A tryptophan on a strand of the molybdenum cofactor biosynthesis protein MoaE, from a Vulcanimicrobiota bacterium, marks the site targeted here. The site also includes a tyrosine, a methionine, another tryptophan and several charged side chains.

Target sequence: MNSVLELVDIVYEPIDPGRLEATRRPCDGAAVTFFGRVRGYADDARSIAALSYESYEPMARAELGAIAREARERYGDVNVAIVHRVGDVLPGEISVGIVVSAAHRAAAFDACRYAIEEVKRRAPIWKKERYADGASAWKENSAP

Starting minibinder, 65 residues: MKFKEHTLEELEEIAKELNKLIRIPGDPFTDEMIKRFLKFHGVNPDEIVIKYGYEDGKRKVILEV

Folding the sequences together gives this model.
């Protein structure tokens, strides 16, 4: 059986956390999970009706794959799964899921932090917040 | 990353695709992401000139050899 399970994907359906966790290997004693979820309220307290995610998917897949490989190069024997949802994502739903598994926790944490920061910095995935009052706004990918 | 030769017509098509991705003023499609987009299409950003302008209230990118 392969000792490295890479999962990178762009999906239109709800993200299944089990799909991400299934990439964990028997040798992995630690896993770190990051879920980005759509908030119910924006920073200015407006009620969010949905986030509409768009992507340039061929490049997005390539960038997610590169990020996963870079994490393994930097932090050793880690397994990295990254799935981003596109389309309309409702409050409470997962927009991006990352699971990093490794023998020990330090590498798992470091690789997970690296993965999410690089996704936000360089993946061609962007979002438009739609508010309950009918207004909308595009949001920056790199905003904290 | 492997770079390819492109005709001017091919560069114009790549620029047209890039400009579809730039939707509003202040679009977070940064200079770094533009360079990554070009590299994804096999264009060496060090061998072209990237120029910026506006059209219909939207940021526009022009690629020149």
């Amino acid at each position: 059986m392969n000792s490295v399970l890479e999962l990178v994907d762009i999906v239109y359906e709800p993200i299944d956390p089990g799909r991400l966790e299934a990439t964990r290997r028997p040798c992995d004693g630690a896993a770190v999970t990051f879920f980005g979820r759509v908030r119910g309220y924006a920073d200015d307290a407006r009620s969010i009706a949905a986030l509409s995610y768009e992507s340039y998917e061929p490049m997005a897949r390539a960038e997610l794959g590169a990020i996963a490989r870079e994490a393994r190069e930097r932090y050793g024997d880690v397994n990295v799964a990254i799935v981003h949802r596109v389309g309309d994502v409702l409050p409470g739903e997962i927009s991006v899921g990352i699971v990093v598994s490794a023998a020990h926790r330090a590498a798992a944490f470091d690789a997970c932090r690296y993965a999410i920061e690089e996704v936000k910095r360089r993946a061609p995935i962007w979002k438009k917040e739609r508010y309950a009052d009918g207004a909308s706004a595009w949001k920056e990918n790199s905003a904290p | 990353m492997k770079f390819k030769e492109h005709t001017l017509e091919e560069l114009e098509e790549i620029a047209k695709e890039l400009n579809k991705l730039i939707r509003i003023p202040g679009d977070p499609f940064t200079d770094e992401m533009i360079k990554r987009f070009l590299k994804f299409h096999g264009v060496n950003p060090d061998e072209i000139v990237i120029k910026y302008g506006y059209e219909d209230g939207k940021r526009k990118v022009i690629l020149e050899v």

All structures and binding effects described here come from computation, not from measurement. Mutations are always in the binder, and each variant is made from and compared with the template, the best design so far.

Binder Glu32 forms a salt bridge with target Arg121, while binder Arg36 pairs with target Glu63 and rests against target Arg122. Is Glu32→Lys with Arg36→His expected to increase affinity?

Prediction: No, a decrease is expected. The variant has no reliable modelled pose. Plausibly, lysine is repelled by the target's arginines, and the shorter, mostly neutral histidine cannot replace the pairing with Glu63.

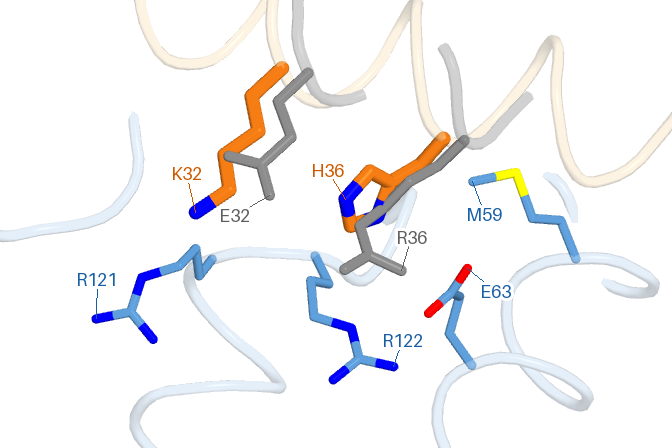
Glu32→Lys and Arg36→His, with old side chains gray, new ones orange, and target Met59, Glu63, Arg121 and Arg122 blue. Only one of the repeated predictions is pictured each time, with dashes for its possible hydrogen bonds; the description keeps to bonds found in a majority of the models.

Binder Leu8 has no lasting target contact, Pro28 grazes target Glu140, and Met33 lies against target Arg122 and Pro124. Is the Leu8→Gln, Pro28→Gln, Met33→Gln variant an upgrade or a downgrade?

Prediction: A large upgrade, and it becomes the template. Gln28 rests on target Trp126 and makes a backbone hydrogen bond to it, while Gln33 hydrogen-bonds to the backbone of target Arg122 and Ala123. These bonds probably outweigh some packing lost from the binder's first helix, though no single mutation can be credited.

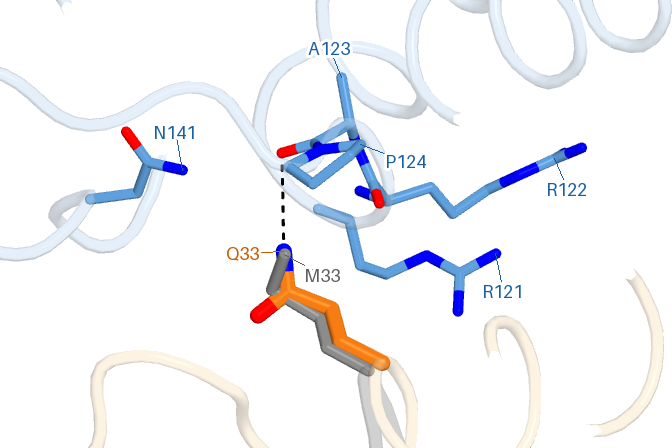
Met33→Gln beside target Arg121, Arg122, Ala123 and Pro124.

Binder Gln28 now holds target Trp126, and Phe40 sits among target Tyr56, Pro58, Met59 and Ala62. Is Gln28→Lys with Phe40→Tyr something I'd regret ordering?

Prediction: Probably; computed binding gets much worse. Lys28 leans on target Glu140 in place of Trp126, and binder Arg23 and Gln33 lose contacts too. Tyr40 keeps the same neighbours, but its hydroxyl may suit this largely nonpolar patch poorly.

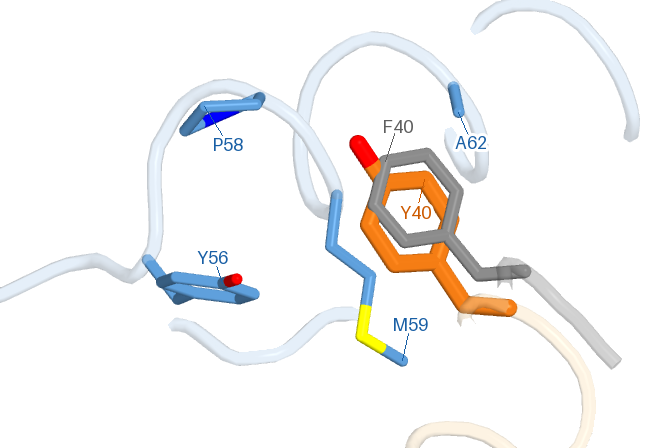
Phe40→Tyr among target Tyr56, Pro58, Met59 and Ala62.

Binder Arg23, in the loop between the helices, pairs with target Glu54, as Glu32 does with target Arg121. How does the Arg23→Gly, Glu32→Gln variant bind compared with the template?

Prediction: It is expected to bind far more weakly. Neither new residue keeps a target contact, Ile24 leaves target Trp138, and Gln28 loses its bond to target Trp126. Glycine may loosen the whole loop as well as removing a charge.

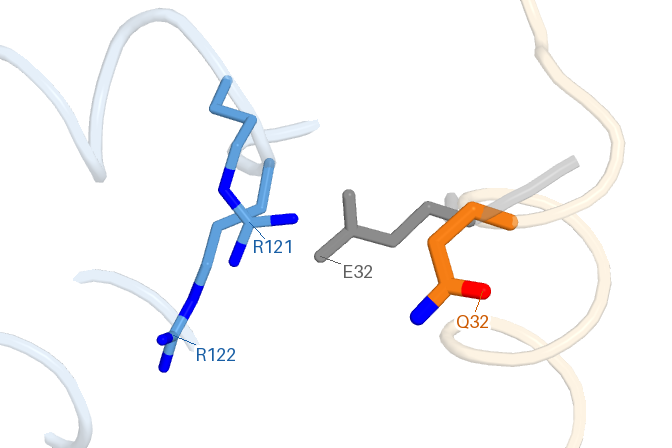
Glu32→Gln near target Arg121 and Arg122.

On the binder's second helix, Arg36 pairs with target Glu63, while Phe37 and Phe40 both cover target Tyr56 and Met59. What is the binding outcome of Arg36→Tyr, Phe37→Ile and Phe40→Tyr?

Prediction: Severely impaired binding in the model, with no dependable pose. Removing the charge while reshaping the neighbouring hydrophobic surface probably leaves this helix little to hold on with.

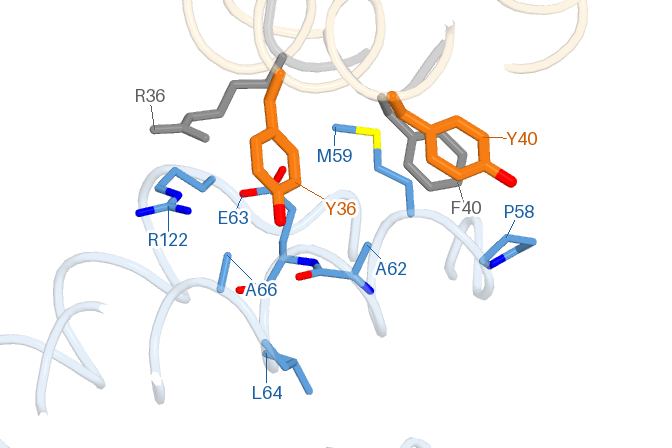
Arg36→Tyr and Phe40→Tyr, laid onto the template's pose, with target Met59, Ala62, Glu63 and Arg122.

Binder Ile24 touches target Trp126 and Trp138, and Phe37 touches target Tyr56 and Met59. If I introduce Ile24→Val and Phe37→Tyr, what happens to binding?

Prediction: Computed binding decreases sharply. Val24 reaches only Trp138, Tyr37 keeps its partners, and binder Gln33 lets go of target Arg122. A shorter loop side chain and a hydroxyl in a greasy setting could each contribute.

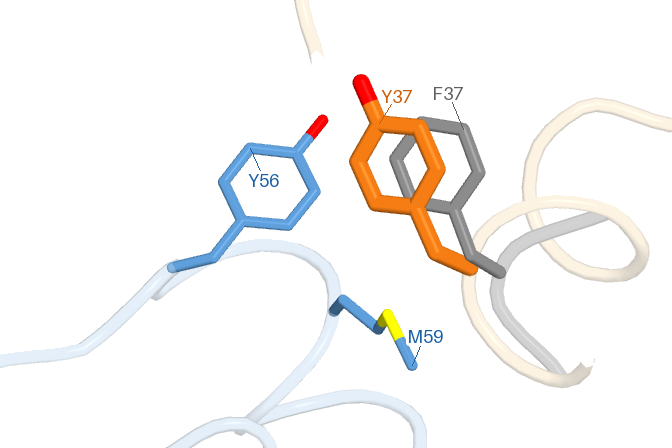
Phe37→Tyr against target Tyr56 and Met59.

Binder Glu32 still pairs with target Arg121, and Asp46 lies in a loop with no lasting target contact. Is Glu32→Val with Asp46→Asn expected to increase affinity?

Prediction: Yes, an increase is expected, and both mutations join the template. Val32 rests against Arg121, Asn46 stays free of the target, and binder Gln33 loses its bond to the backbone of target Arg122. Nonpolar contact with an arginine's long stem may be worth more than an exposed salt bridge, although Asn46 could also contribute.

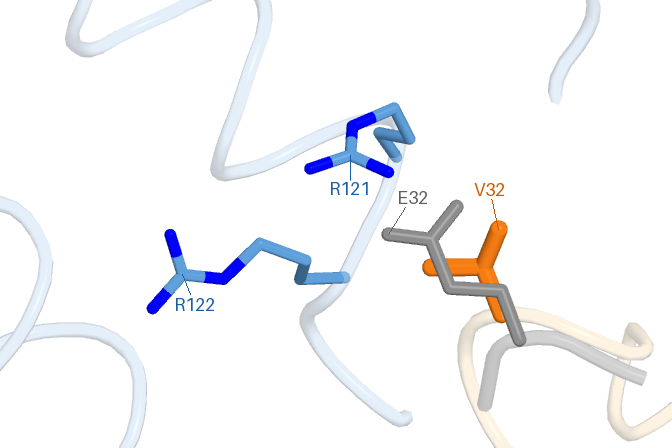
Glu32→Val beside target Arg121 and Arg122.

Binder Arg23 pairs with target Glu54, while Ile34 has no regular target partner. Is the Arg23→Ala, Ile34→Val variant an upgrade or a downgrade?

Prediction: A downgrade. The salt bridge disappears, and binder Ile24 and Gln28 lose their packing against target Trp126 as binder Pro25 moves onto it. This suggests that Arg23 helps position the loop.

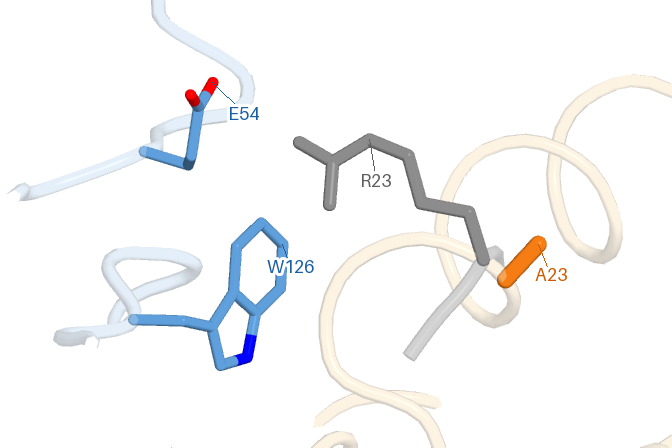
Arg23→Ala with target Glu54 and Trp126.

Binder Ile24 spans target Trp126 and Trp138, whereas binder Leu38 and Tyr54 make no lasting target contact. Would I regret ordering Ile24→Gln, Leu38→Ala and Tyr54→Glu?

Prediction: Probably; modelled binding gets much worse. Gln24 keeps only Trp138, and Phe29 comes off target Pro124. A polar amide is likely a poor substitute beside the tryptophans, and the other mutations may weaken the binder's own fold.

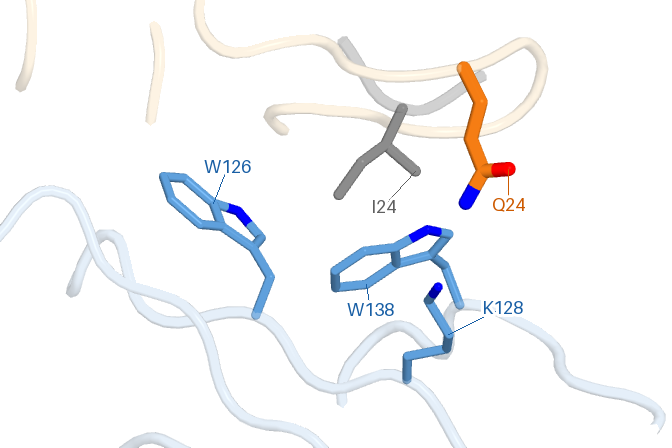
Ile24→Gln near target Trp126, Lys128 and Trp138.

Binder Glu17 has no regular target partner in this template, and Arg36 lies against target Glu63 and Arg122. How does the Glu17→Met, Arg36→Glu variant compare?

Prediction: It is expected to bind more weakly. Met17 only brushes target Tyr56, to which binder His41 gains a hydrogen bond. Glu36 still touches Glu63, so an attraction becomes a repulsion, the likeliest cause.

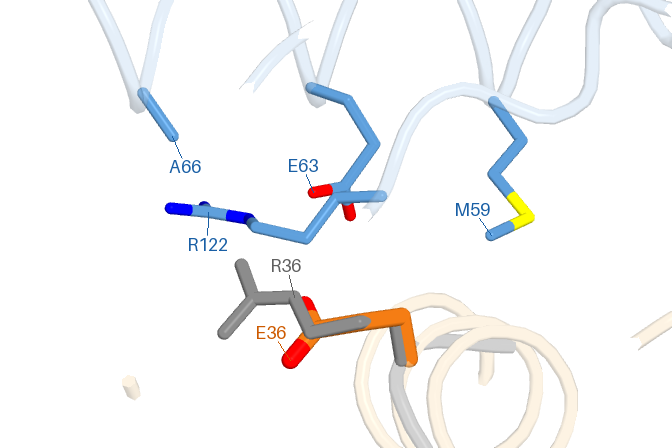
Arg36→Glu among target Met59, Glu63, Ala66 and Arg122.

In the binder's loop, Arg23 holds target Glu54, and Ile24 meets target Trp126 and Trp138. How would you characterise the outcome of Arg23→Leu with Ile24→Val?

Prediction: Strongly impaired binding is expected. Leu23 finds no partner, and Val24 merely skims Glu54 and Trp138. The loop appears to lose its charge pairing and much of its hydrophobic grip together.

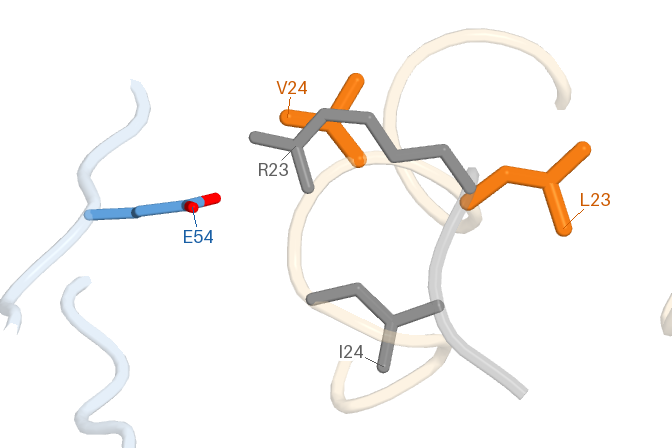
Arg23→Leu and Ile24→Val near target Glu54, with the template laid onto the new pose.

Binder Asp27 sits near the like-charged target Glu140, while binder Lys4 and Asp56 have no lasting target contact. I'm planning Lys4→Arg, Asp27→Gly and Asp56→Asn; what happens to binding?

Prediction: Modelled binding decreases. Gly27 grazes target Trp126, Arg23 parts from target Glu54, and Ile24 from target Trp138. Added loop flexibility may cost more than relieving the repulsion gains.

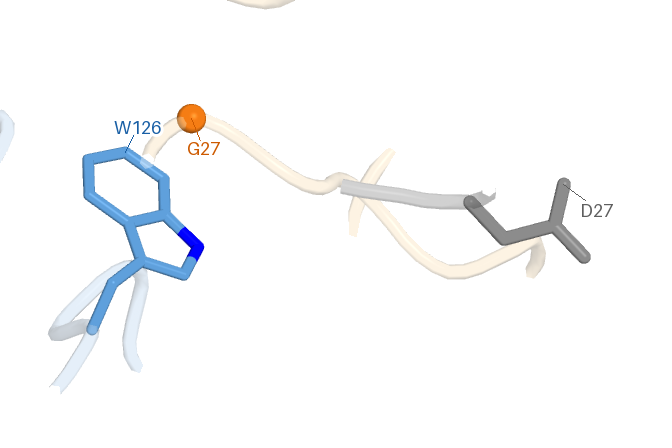
Asp27→Gly near target Trp126, with the template laid onto the new pose.

Binder Leu21 touches target Tyr56, Val32 touches target Arg121, and Arg36 pairs with target Glu63. Are Leu21→Glu, Val32→Asp and Arg36→Ser expected to increase affinity?

Prediction: No, a large decrease is expected. The variant cannot be placed with confidence, so its contacts are unknown. Putting charges at nonpolar contacts while removing the long arginine probably strips away too much of the interface.

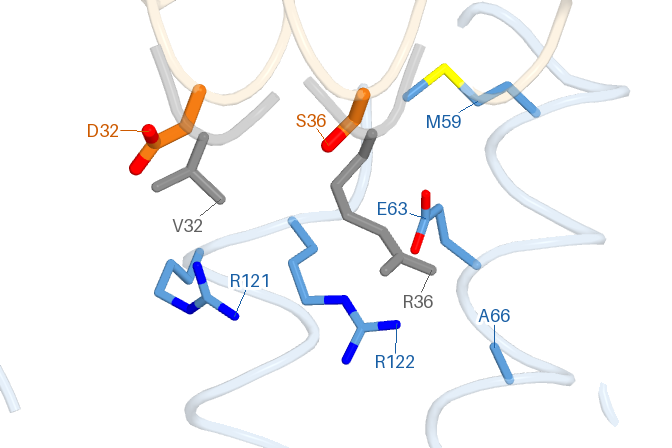
Val32→Asp and Arg36→Ser with target Met59, Glu63, Arg121 and Arg122.

Binder Arg23 pairs with target Glu54, Ile24 meets the target's tryptophans, and Phe29 covers target Pro124 and Trp126. Is the Arg23→Val, Ile24→Trp, Phe29→Ala variant an upgrade or a downgrade?

Prediction: A large downgrade. Val23 and Trp24 make no lasting target contact, and Ala29 hardly reaches Trp126. Binder Gln33 gains a hydrogen bond to Trp126, but Gln28 loses its own. Extra bulk at position 24 apparently cannot make up for what its neighbours lose.

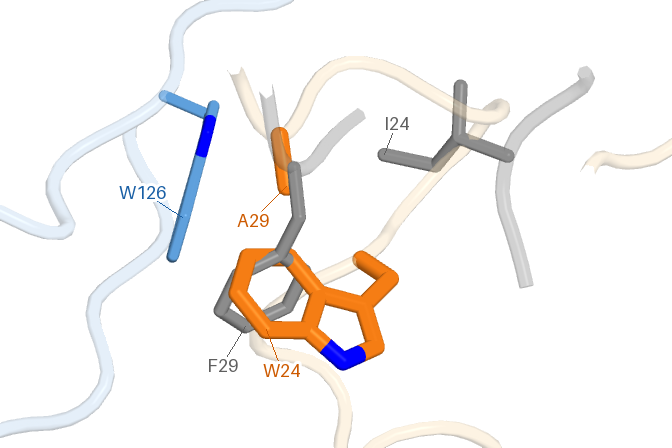
Ile24→Trp and Phe29→Ala near target Trp126, with the template laid onto the new pose.

Binder Phe29 rests on target Pro124 and Trp126, Val32 on target Arg121, and Phe40 on the patch around target Met59. Is the Phe29→Leu, Val32→Thr, Phe40→Leu variant one I'd regret ordering?

Prediction: Probably; computed binding gets much worse, and no trustworthy pose emerges. Leucine is hydrophobic but may lack the reach and flat face these positions need. Threonine's added polarity could also matter.

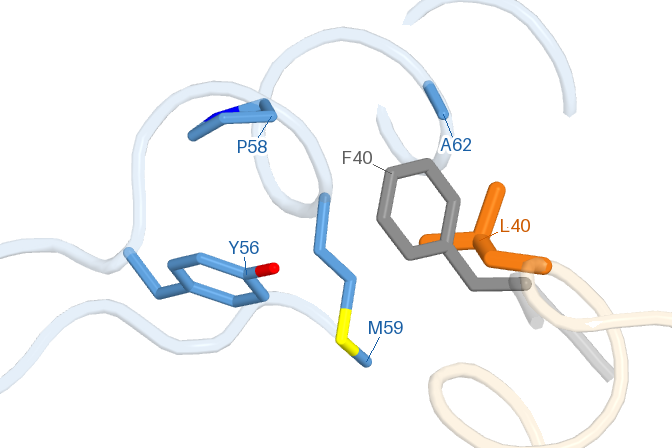
Phe40→Leu, laid onto the template's pose, with target Tyr56, Pro58, Met59 and Ala62.

Binder Arg36 pairs with target Glu63, next to where Phe37 and Phe40 meet target Tyr56 and Met59. How does the Arg36→Glu, Phe37→Ile, Phe40→Gln variant bind relative to the template?

Prediction: Far more weakly in the model, without a reliable placement. Glutamate would face a like charge, and losing the rings probably leaves the target's hydrophobic patch poorly covered.

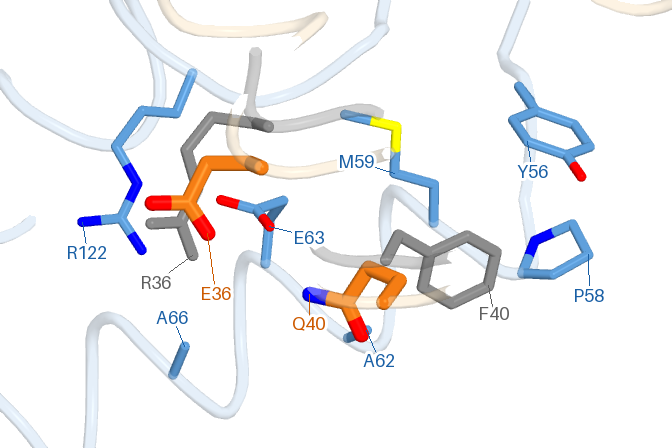
Arg36→Glu and Phe40→Gln, laid onto the template's pose, with target Tyr56, Met59, Glu63 and Arg122.

Binder Gln28 and Phe29 share target Trp126, and Phe40 contacts target Tyr56, Pro58, Met59 and Ala62. What is the binding outcome of Gln28→Ser, Phe29→Val and Phe40→Leu?

Prediction: Greatly impaired binding is expected. Ser28 keeps the backbone hydrogen bond but not the packing, Val29 misses target Pro124, and Leu40 reaches only Met59 and Ala62. Each smaller side chain covers less of the target, and the losses likely add up.

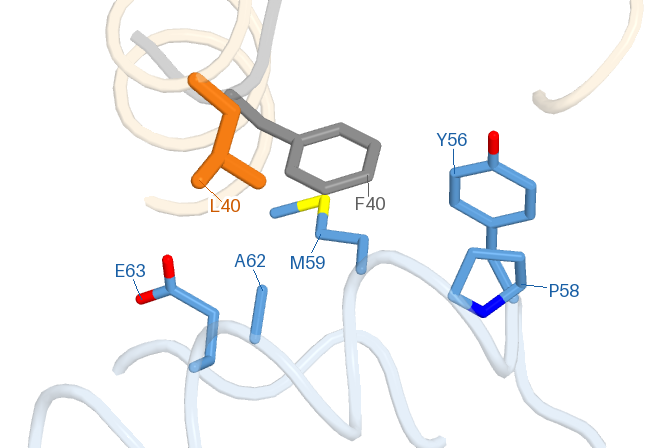
Phe40→Leu among target Tyr56, Pro58, Met59, Ala62 and Glu63.

Binder Arg23 pairs with target Glu54, and Val32 lies against target Arg121. If I introduce Arg23→Ala and Val32→Ile, what happens to binding?

Prediction: Computed binding decreases. Ile32 reaches target Arg122 as well, but Ala23 has no partner and Gln28 loses its bond to target Trp126. The loop also shifts in the earlier variant containing Ala23, which points to the missing arginine without proving it responsible.

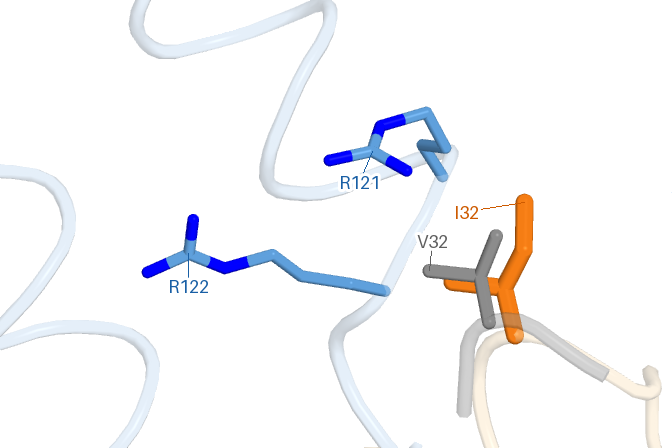
Val32→Ile beside target Arg121 and Arg122.

Binder Asp27 lies near target Glu140, and Gln28 both touches and hydrogen-bonds to target Trp126. Is Asp27→Tyr with Gln28→Tyr expected to increase affinity?

Prediction: No, little change is expected, and the template stays. Tyr27 hydrogen-bonds to target Glu54 and rests on Trp126, while Tyr28 keeps the backbone bond and touches Glu140. However, binder Arg23 loses its salt bridge and Ile24 leaves the tryptophans, so gains and losses seem to cancel.

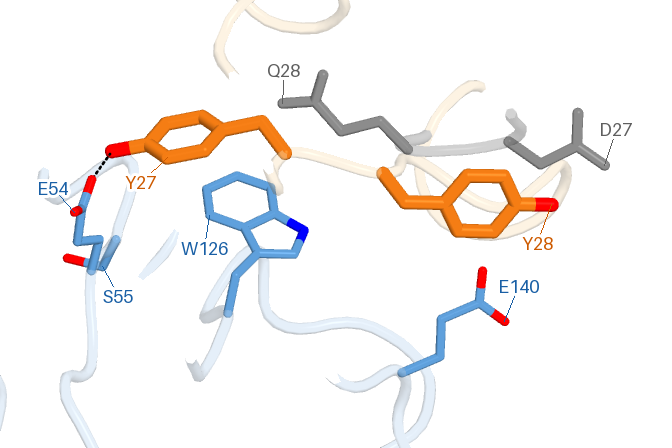
Asp27→Tyr and Gln28→Tyr near target Glu54, Ser55, Trp126 and Glu140, with the template laid onto the new pose.

The best design overall carries Leu8→Gln, Pro28→Gln, Glu32→Val, Met33→Gln and Asp46→Asn. It is predicted to bind far better than the starting design, with a confidently modelled interface.

Final sequence: MKFKEHTQEELEEIAKELNKLIRIPGDQFTDVQIKRFLKFHGVNPNEIVIKYGYEDGKRKVILEV

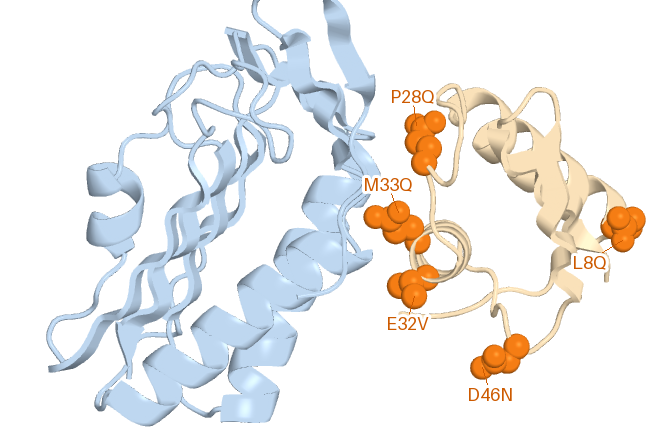
The final complex, with the target pale blue, the binder pale orange and side chains that differ from the start as orange spheres.

Against this target, the predictions favor a binder that covers two hydrophobic areas. Around target Tyr56 and Met59, they favor phenylalanines at binder positions 37 and 40, supported by Leu21. Around target Pro124, Trp126 and Trp138, they favor a loop carrying Ile24 and Phe29, with a residue such as glutamine at position 28 that makes a backbone hydrogen bond to Trp126.

Alongside these areas, they favor arginines at binder positions 23 and 36 to meet target Glu54 and Glu63, a glutamine at 33 to bond with the target backbone at Ala123, and a compact nonpolar residue at 32 against target Arg121.

The predictions disfavor glycine in the contacting loop, an acid facing target Glu63, a lysine facing target Arg121, and smaller or more polar replacements for Ile24 and the interface phenylalanines, even tyrosine at 37 or 40. Because every variant combines mutations, each of these preferences remains an inference.